Designing a minibinder against a bacterial B3/B4 tRNA-binding domain-containing protein

The surface covered by the binder combined helical segments of the target with a neighboring loop. It offered a few hydrophobic side chains, several polar and acidic ones, and a cluster of arginines. The binder, 83 residues long, faced it with its third and fourth helices.

Target sequence: MRKQLKIDEEMKRLWPAVRVGCFQYKVKVYKKNEDMWAYLKKDIFKKTKDAIFDYGINDIPNIKESRMAYKAFGKEPSRYRVSSEALIRRIGQGKGLYEVNTVVDTNNLISIVSGFSAGSYDAEKIEDILVFRVGREGETYEGIGKDEINIAYLPVLADGRGAVGSSTSDSKRAMITEDTREVLTLIYSFSDNQALEEAMKYGKEYLEKYAGAQEIECWIAK

Starting binder sequence: DEYIEEVKRRARGMSPEERKRYLREEMREMEEEDRRGRGLSERRLRYARELTDEVLTLLEKEEDEESLEAALEYFEELYEVYQ

The two are predicted to dock like this:
Amino acid sequence: MRKQLKIDEEMKRLWPAVRVGCFQYKVKVYKKNEDMWAYLKKDIFKKTKDAIFDYGINDIPNIKESRMAYKAFGKEPSRYRVSSEALIRRIGQGKGLYEVNTVVDTNNLISIVSGFSAGSYDAEKIEDILVFRVGREGETYEGIGKDEINIAYLPVLADGRGAVGSSTSDSKRAMITEDTREVLTLIYSFSDNQALEEAMKYGKEYLEKYAGAQEIECWIAK
Amino acid sequence: DEYIEEVKRRARGMSPEERKRYLREEMREMEEEDRRGRGLSERRLRYARELTDEVLTLLEKEEDEESLEAALEYFEELYEVYQ
């Protein structure tokens, strides 16, 4: 069943441009897609390094807007990094990307190419009605590879059981595994709608080509 | 890098006020050495200033251990830019 994503009214008031690009698709998860990694090494790492020196990381398009939105919500982006920024800094330092699986790796490709933070979630591990909202004071969840993450004032994705992920890092609850068969991939946008629409166009192509996404549904929540 | 590891070691052993002064002095010295040499391009100077601002932002606002570690990551990146 297609997920229904709402953006909380308080979040829209604080940042009227907020949008979420949504993809829902069926998939079989594999360890690695060699063609995607060849594409990263041939083209994307170089383009990413060029953008760092053309702009400075904080001024790379879409990262700048995300950092400004974090401040509007009350979160310090220097301390709690926008996840796309974290990935791009890693590439700039020559450390590459972690190899995780075909879905997560494609998610990260979308994120570094677009400058938007992106998250991918096992659709069977989250409820059908989701809200994108500002994290509450005192709110935490268990992170992937870390015990507890402070998500207060971060932009967070939540269902009726609580927060699932954020534009900084995701919870363990809905992480992608080899058993995952249906995925919700989100692009968290604090920029203009055209920038998100462009990212969704090539994001869909990447998901189909490199993650093996099938029966993909695309929409923008606003 | 032995320099970066020594800076991290020293900063971790300092009070919040001491490490702010120490890291500011180290970053100022990097800038002076750059000015005496060939100097960074305008693009790289802009990036170096961005990184300096990130370090100072964390040291001014936050005194906890995690914020220090984040500041030291920006400091290391700044050092790499000047290399």

All structures and outcomes here came from computational prediction, and none was confirmed by experiment.

At the start, the binder's helix 3 ran from the target's F53, I57 and N58 toward R67 and the loop bearing E76, S78 and R79. Helix 4 met that loop and the target's R81 and R89. Each variant was compared with the parent sequence, the best design up to that point. Substitutions always refer to the binder.

1. R44S/Y74W/E77Q was predicted to weaken binding greatly. In the parent, R44 had rested on the target's F53 and E77 had paired with its R89, while Y74 had packed against its S78, R81 and R89 and hydrogen-bonded to the first two. The variant could not be placed reliably, so any of the three changes might have been responsible.

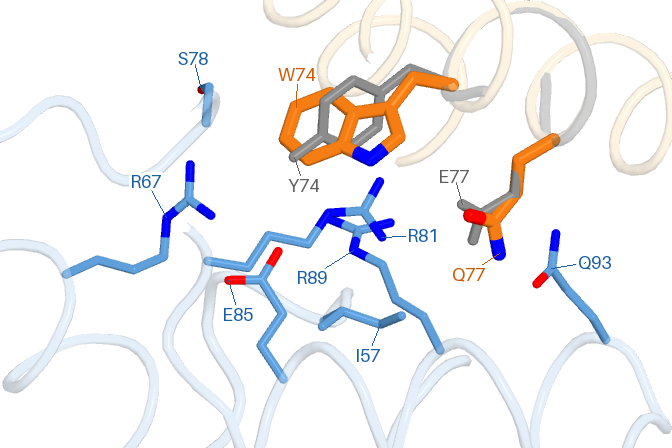
Y74W and E77Q overlaid on the parent's pose near the target's S78, R81 and R89, with old side chains in gray, new ones in orange and target residues in blue. In every panel, a dashed line is a polar contact in that particular model; a bond that most other predictions lack is treated as absent in the text.

2. E77G ranked lower than the parent. Glycine could not supply the glutamate's salt bridge to the target's R89, and it also tends to destabilize helices. Either was a plausible cost, although the binding geometry was left uncertain.

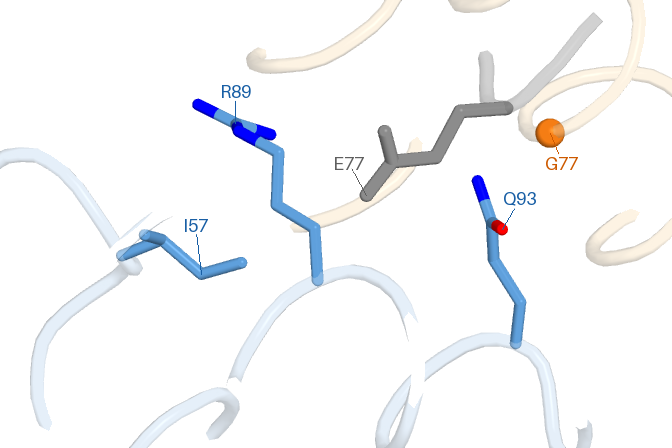
E77G beside the target's I57, R89 and Q93.

3. With E66I, predicted affinity decreased. The glutamate in helix 4 had both lain against the target's R79 and formed a salt bridge with it. No dependable complex emerged, but an uncharged, branched isoleucine was presumably a poorer partner for that arginine.

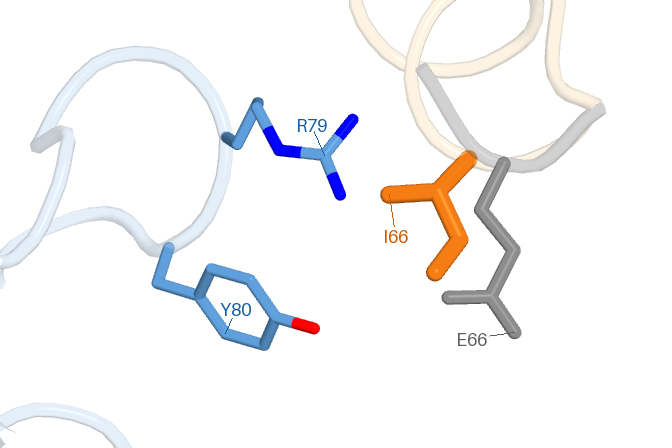
E66I near the target's R79 and Y80.

4. R43Y/R46K/L58Y was a much poorer predicted binder. The two arginines of helix 3 had only grazed the target's F53 to Y55 stretch, whereas L58 had sat against its S78 and R79. A tyrosine may have been too bulky there, but the placement was unreliable and the change was never tested alone.

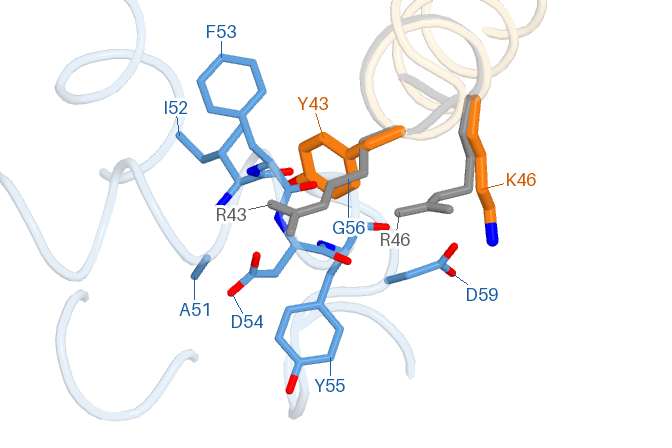
R43Y and R46K superimposed on the parent's pose by the target's F53, D54 and Y55.

5. E54S/Y74F ranked far worse. The binder's E54 had formed a salt bridge with the target's R67 and hydrogen bonds with its N58 and S78. Serine lacked that charge and reach, and phenylalanine lacked the hydroxyl of Y74. The model settled on no clear arrangement, and the two losses could not be separated.

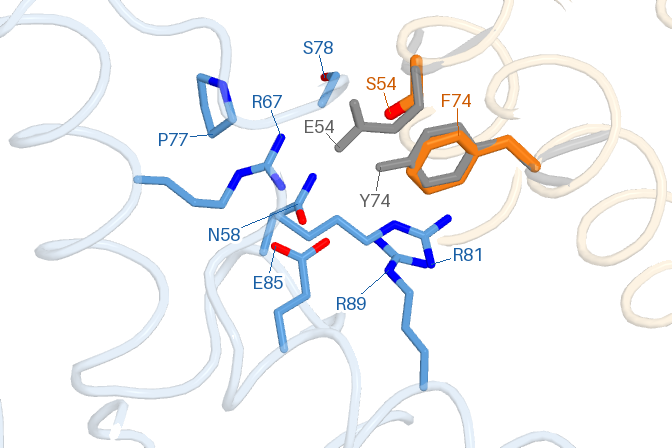
E54S and Y74F laid over the parent's pose among the target's N58, R67, S78 and R81.

6. Predicted affinity decreased sharply with E50K/S67T. E50 had hydrogen-bonded to the target's N58, and S67 to its R79. Lysine reversed a charge and threonine added a methyl group at a polar contact, but without a trustworthy structure the cause remained open.

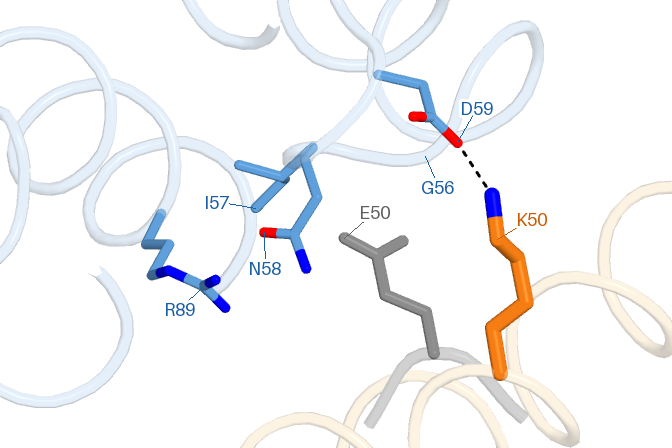
E50K near the target's I57, N58 and D59.

7. A70Y/E80D was predicted to strengthen binding greatly. A70, in helix 4, had made no lasting contact, whereas the tyrosine packed against the target's R79 and R81. Aromatic rings lie well against the flat guanidinium groups of arginines, making this the likelier source of the gain, though it was not isolated. Position 80 lost its faint touch on the target's Q93. Elsewhere, the binder's E73 gained a hydrogen bond to Q93 and its S67 lost the one to R79. This variant became the parent.

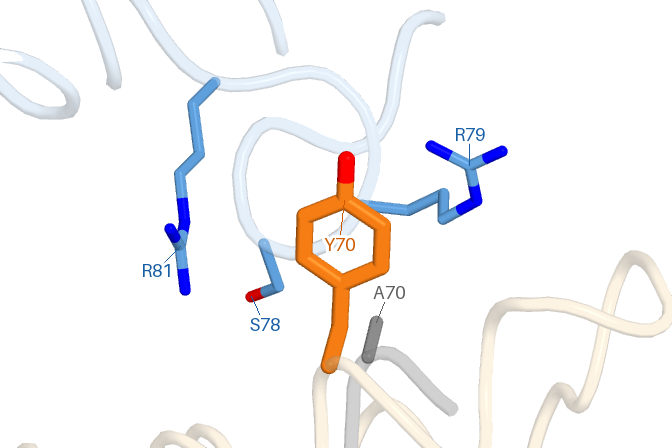
A70Y beside the target's S78, R79 and R81.

8. E54H ranked far lower. Histidine kept the hydrogen bonds to the target's N58 and S78 and packed on S78, but the salt bridge with R67 disappeared. The binder's E50 gained a hydrogen bond to N58, while its E73 lost the one to Q93. The result suggested that pairing with R67 outweighed any repulsion the glutamate had felt from the target's E76 and E85.

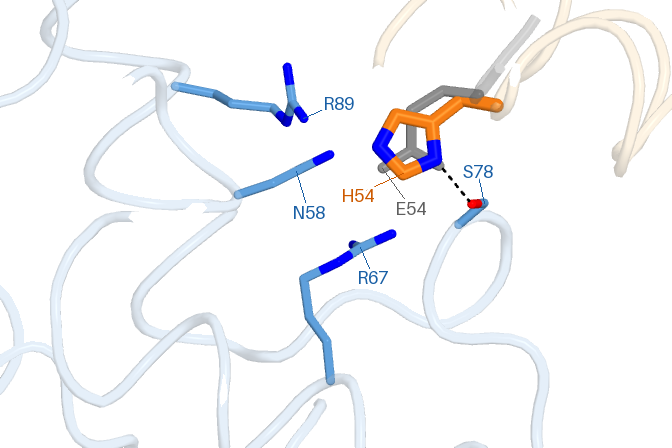
E54H among the target's N58, R67, S78 and R89.

9. E54D/K61H/E73Y was predicted to weaken binding substantially. The aspartate formed salt bridges with the target's R67 and R89 and kept the hydrogen bond to S78, but not to N58. H61 no longer reached the target's E76. Y73 lay against the target's R81, R89 and Q93, at the expense of a salt bridge to R81 and a hydrogen bond to Q93. The new packing apparently failed to offset the lost polar contacts.

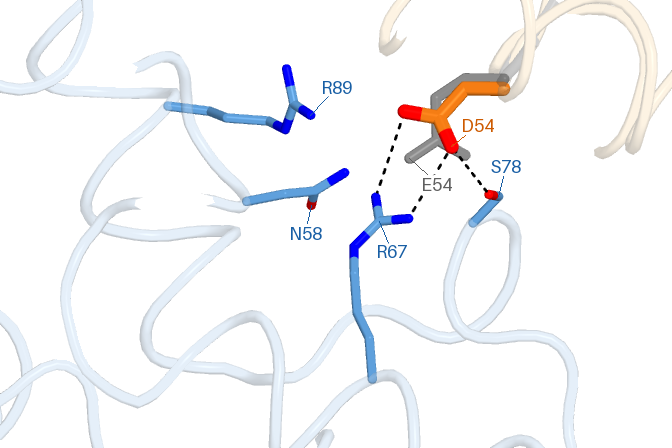
E54D with the target's N58, R67, S78 and R89.

10. E50S/Y70F/E77K ranked much worse. E50 had touched the target's N58, Y70 its R79 and R81, and E77 its R89. The complex was too uncertain to read. Lysine at 77 would have set a positive charge against an arginine, a likely liability, but the other two changes may also have contributed.

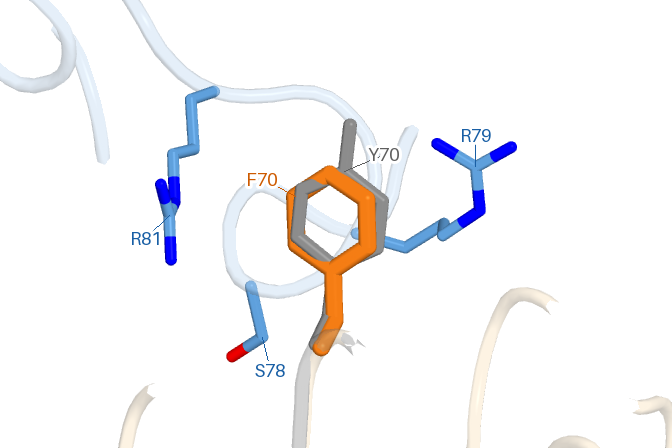
Y70F overlaid on the parent's pose by the target's S78, R79 and R81.

11. R43K/E54L/E73R was a far poorer predicted binder. In this parent, R43 had hydrogen-bonded to the backbone of the target's D54, while E54 and E73 had paired with the target's R67 and R81. Removing both acids probably hurt on so basic a surface, though no credible binding mode was found.

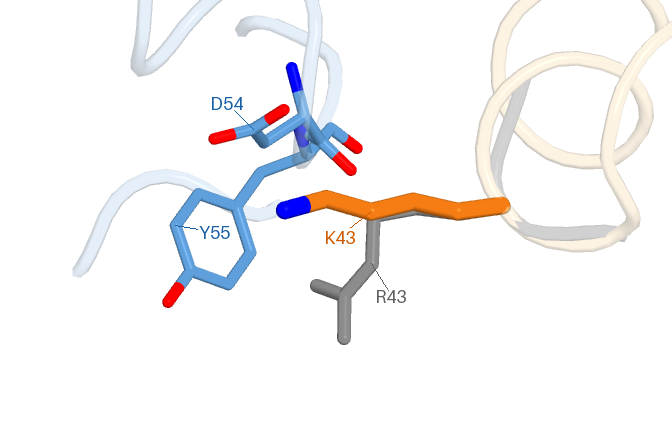
R43K superimposed on the parent's pose next to the target's D54 and Y55.

12. E54R alone caused a large decrease in predicted affinity. It replaced the acidic partner of the target's R67 with another arginine. The binder's position was unresolved, but repulsion was a reasonable inference and agreed with the histidine result.

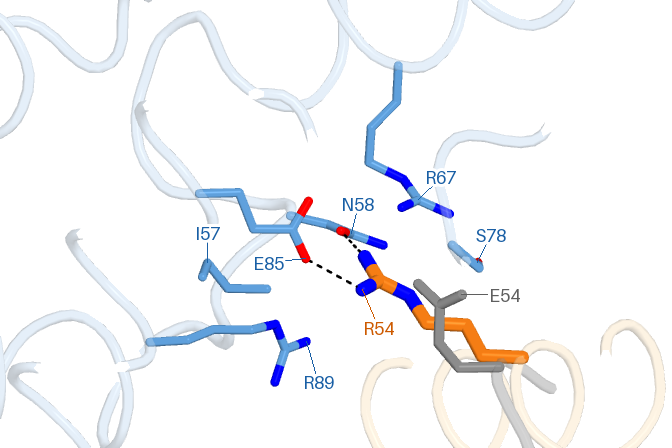
E54R near the target's N58, R67, S78 and E85.

13. R43N/E73Y/Y74E ranked far lower. It altered the binder's contact with the backbone of the target's D54, removed an acid facing R81, and took away the ring that had lain against S78, R81 and R89. No reliable structure showed whether the new tyrosine and glutamate could stand in for the old pair.

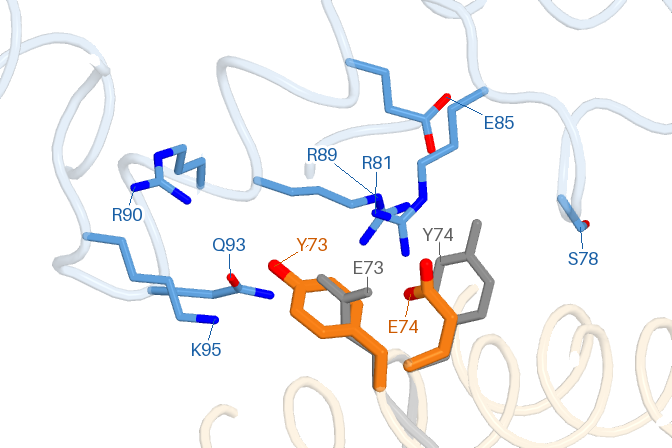
E73Y and Y74E laid over the parent's pose near the target's S78, R81, R89 and Q93.

14. E62Y was predicted to strengthen binding. The glutamate, in the loop between helices 3 and 4, had no stable partner, whereas the tyrosine packed against the target's E76 and R79. Around R79, the binder's E66 gained packing and S67 recovered its hydrogen bond, although D64 lost a salt bridge. Fuller coverage of the target's loop probably explained the gain, and this variant became the parent.

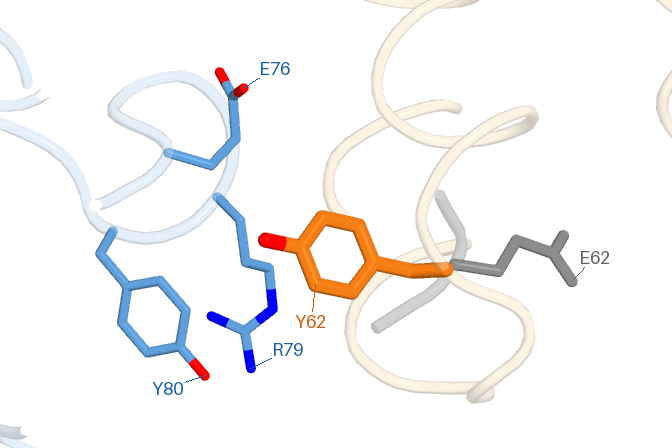
E62Y beside the target's E76, R79 and Y80.

15. K61Y ranked worse. The lysine, late in helix 3, had packed against the target's E76 and formed a salt bridge with it. The tyrosine made no consistent contact, so it seemed to give up an interaction with nothing in return.

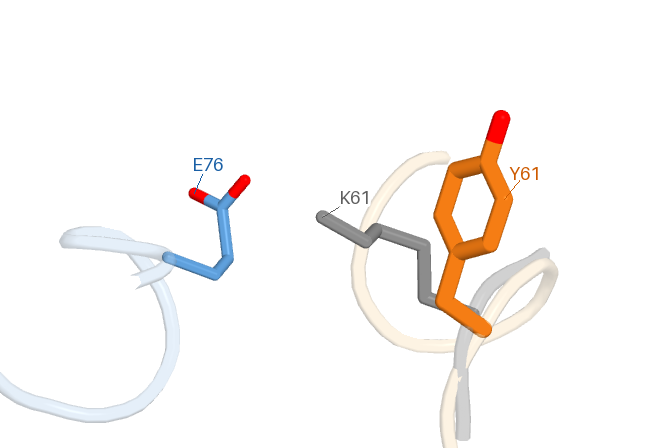
K61Y near the target's E76.

16. With E50N/E54D/K61E, predicted affinity increased. E50 had sat near the like-charged D59 of the target; asparagine instead hydrogen-bonded to D59 and packed on N58, plausibly relieving repulsion. The aspartate at 54 kept the links to the target's R67 and N58, and packed on S78 rather than hydrogen-bonding to it. E61 exchanged a salt bridge for a like charge near the target's E76, so its contacts did not explain the gain. The binder's R43 and R44 gained backbone hydrogen bonds to the target's D54 and F53, and D64 paired with R79 again. No single substitution could be credited, and all three were kept.

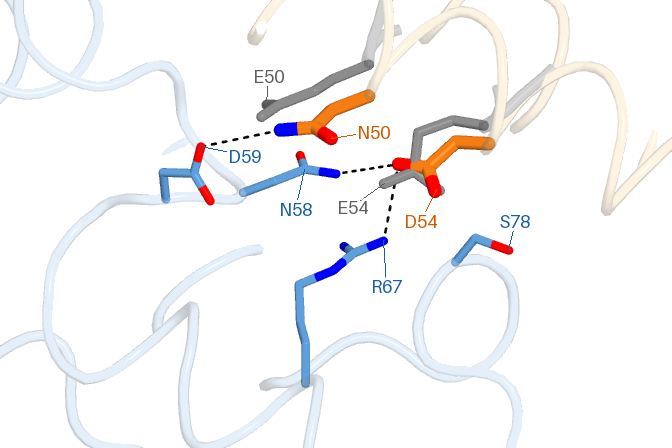
E50N and E54D among the target's N58, D59, R67 and S78.

This last variant was the best overall. It carried E50N/E54D/K61E/E62Y/A70Y/E80D, had a confidently modelled interface and ranked far higher than the starting design.

Final binder sequence: DEYIEEVKRRARGMSPEERKRYLREEMREMEEEDRRGRGLSERRLRYARNLTDDVLTLLEEYEDEESLEYALEYFEELYDVYQ

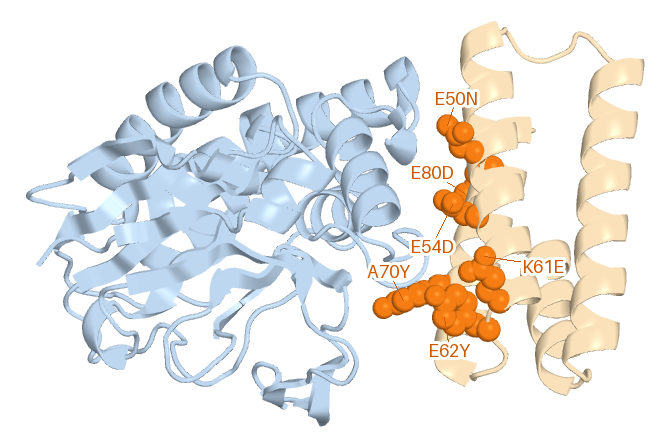
The final complex, with the target in pale blue, the binder in pale orange and side chains that differ from the start as orange spheres.

Taken together, the predictions favored a binder that met the target's arginines with both acids and aromatic rings. Binder position 54 called for an acid, glutamate or aspartate, facing R67, while glutamates at 66, 73 and 77 paired with R79, R81 and R89. Tyrosines at 62, 70 and 74, with L58, covered the target's loop from E76 to R81. Along helix 3, R43, R44 and Y47 held the target's F53 to I57 stretch, and a neutral, polar asparagine at 50 appeared to suit its N58 and D59.

The predictions disfavored removing or reversing the acids that faced arginines, and every variant that replaced Y74 ranked far lower, though always alongside other changes. The salt bridge from position 61 proved dispensable in one combination, but tyrosine there was unfavorable. Added aromatic rings fared best at positions that had lacked a steady contact, and poorly where they displaced a salt bridge.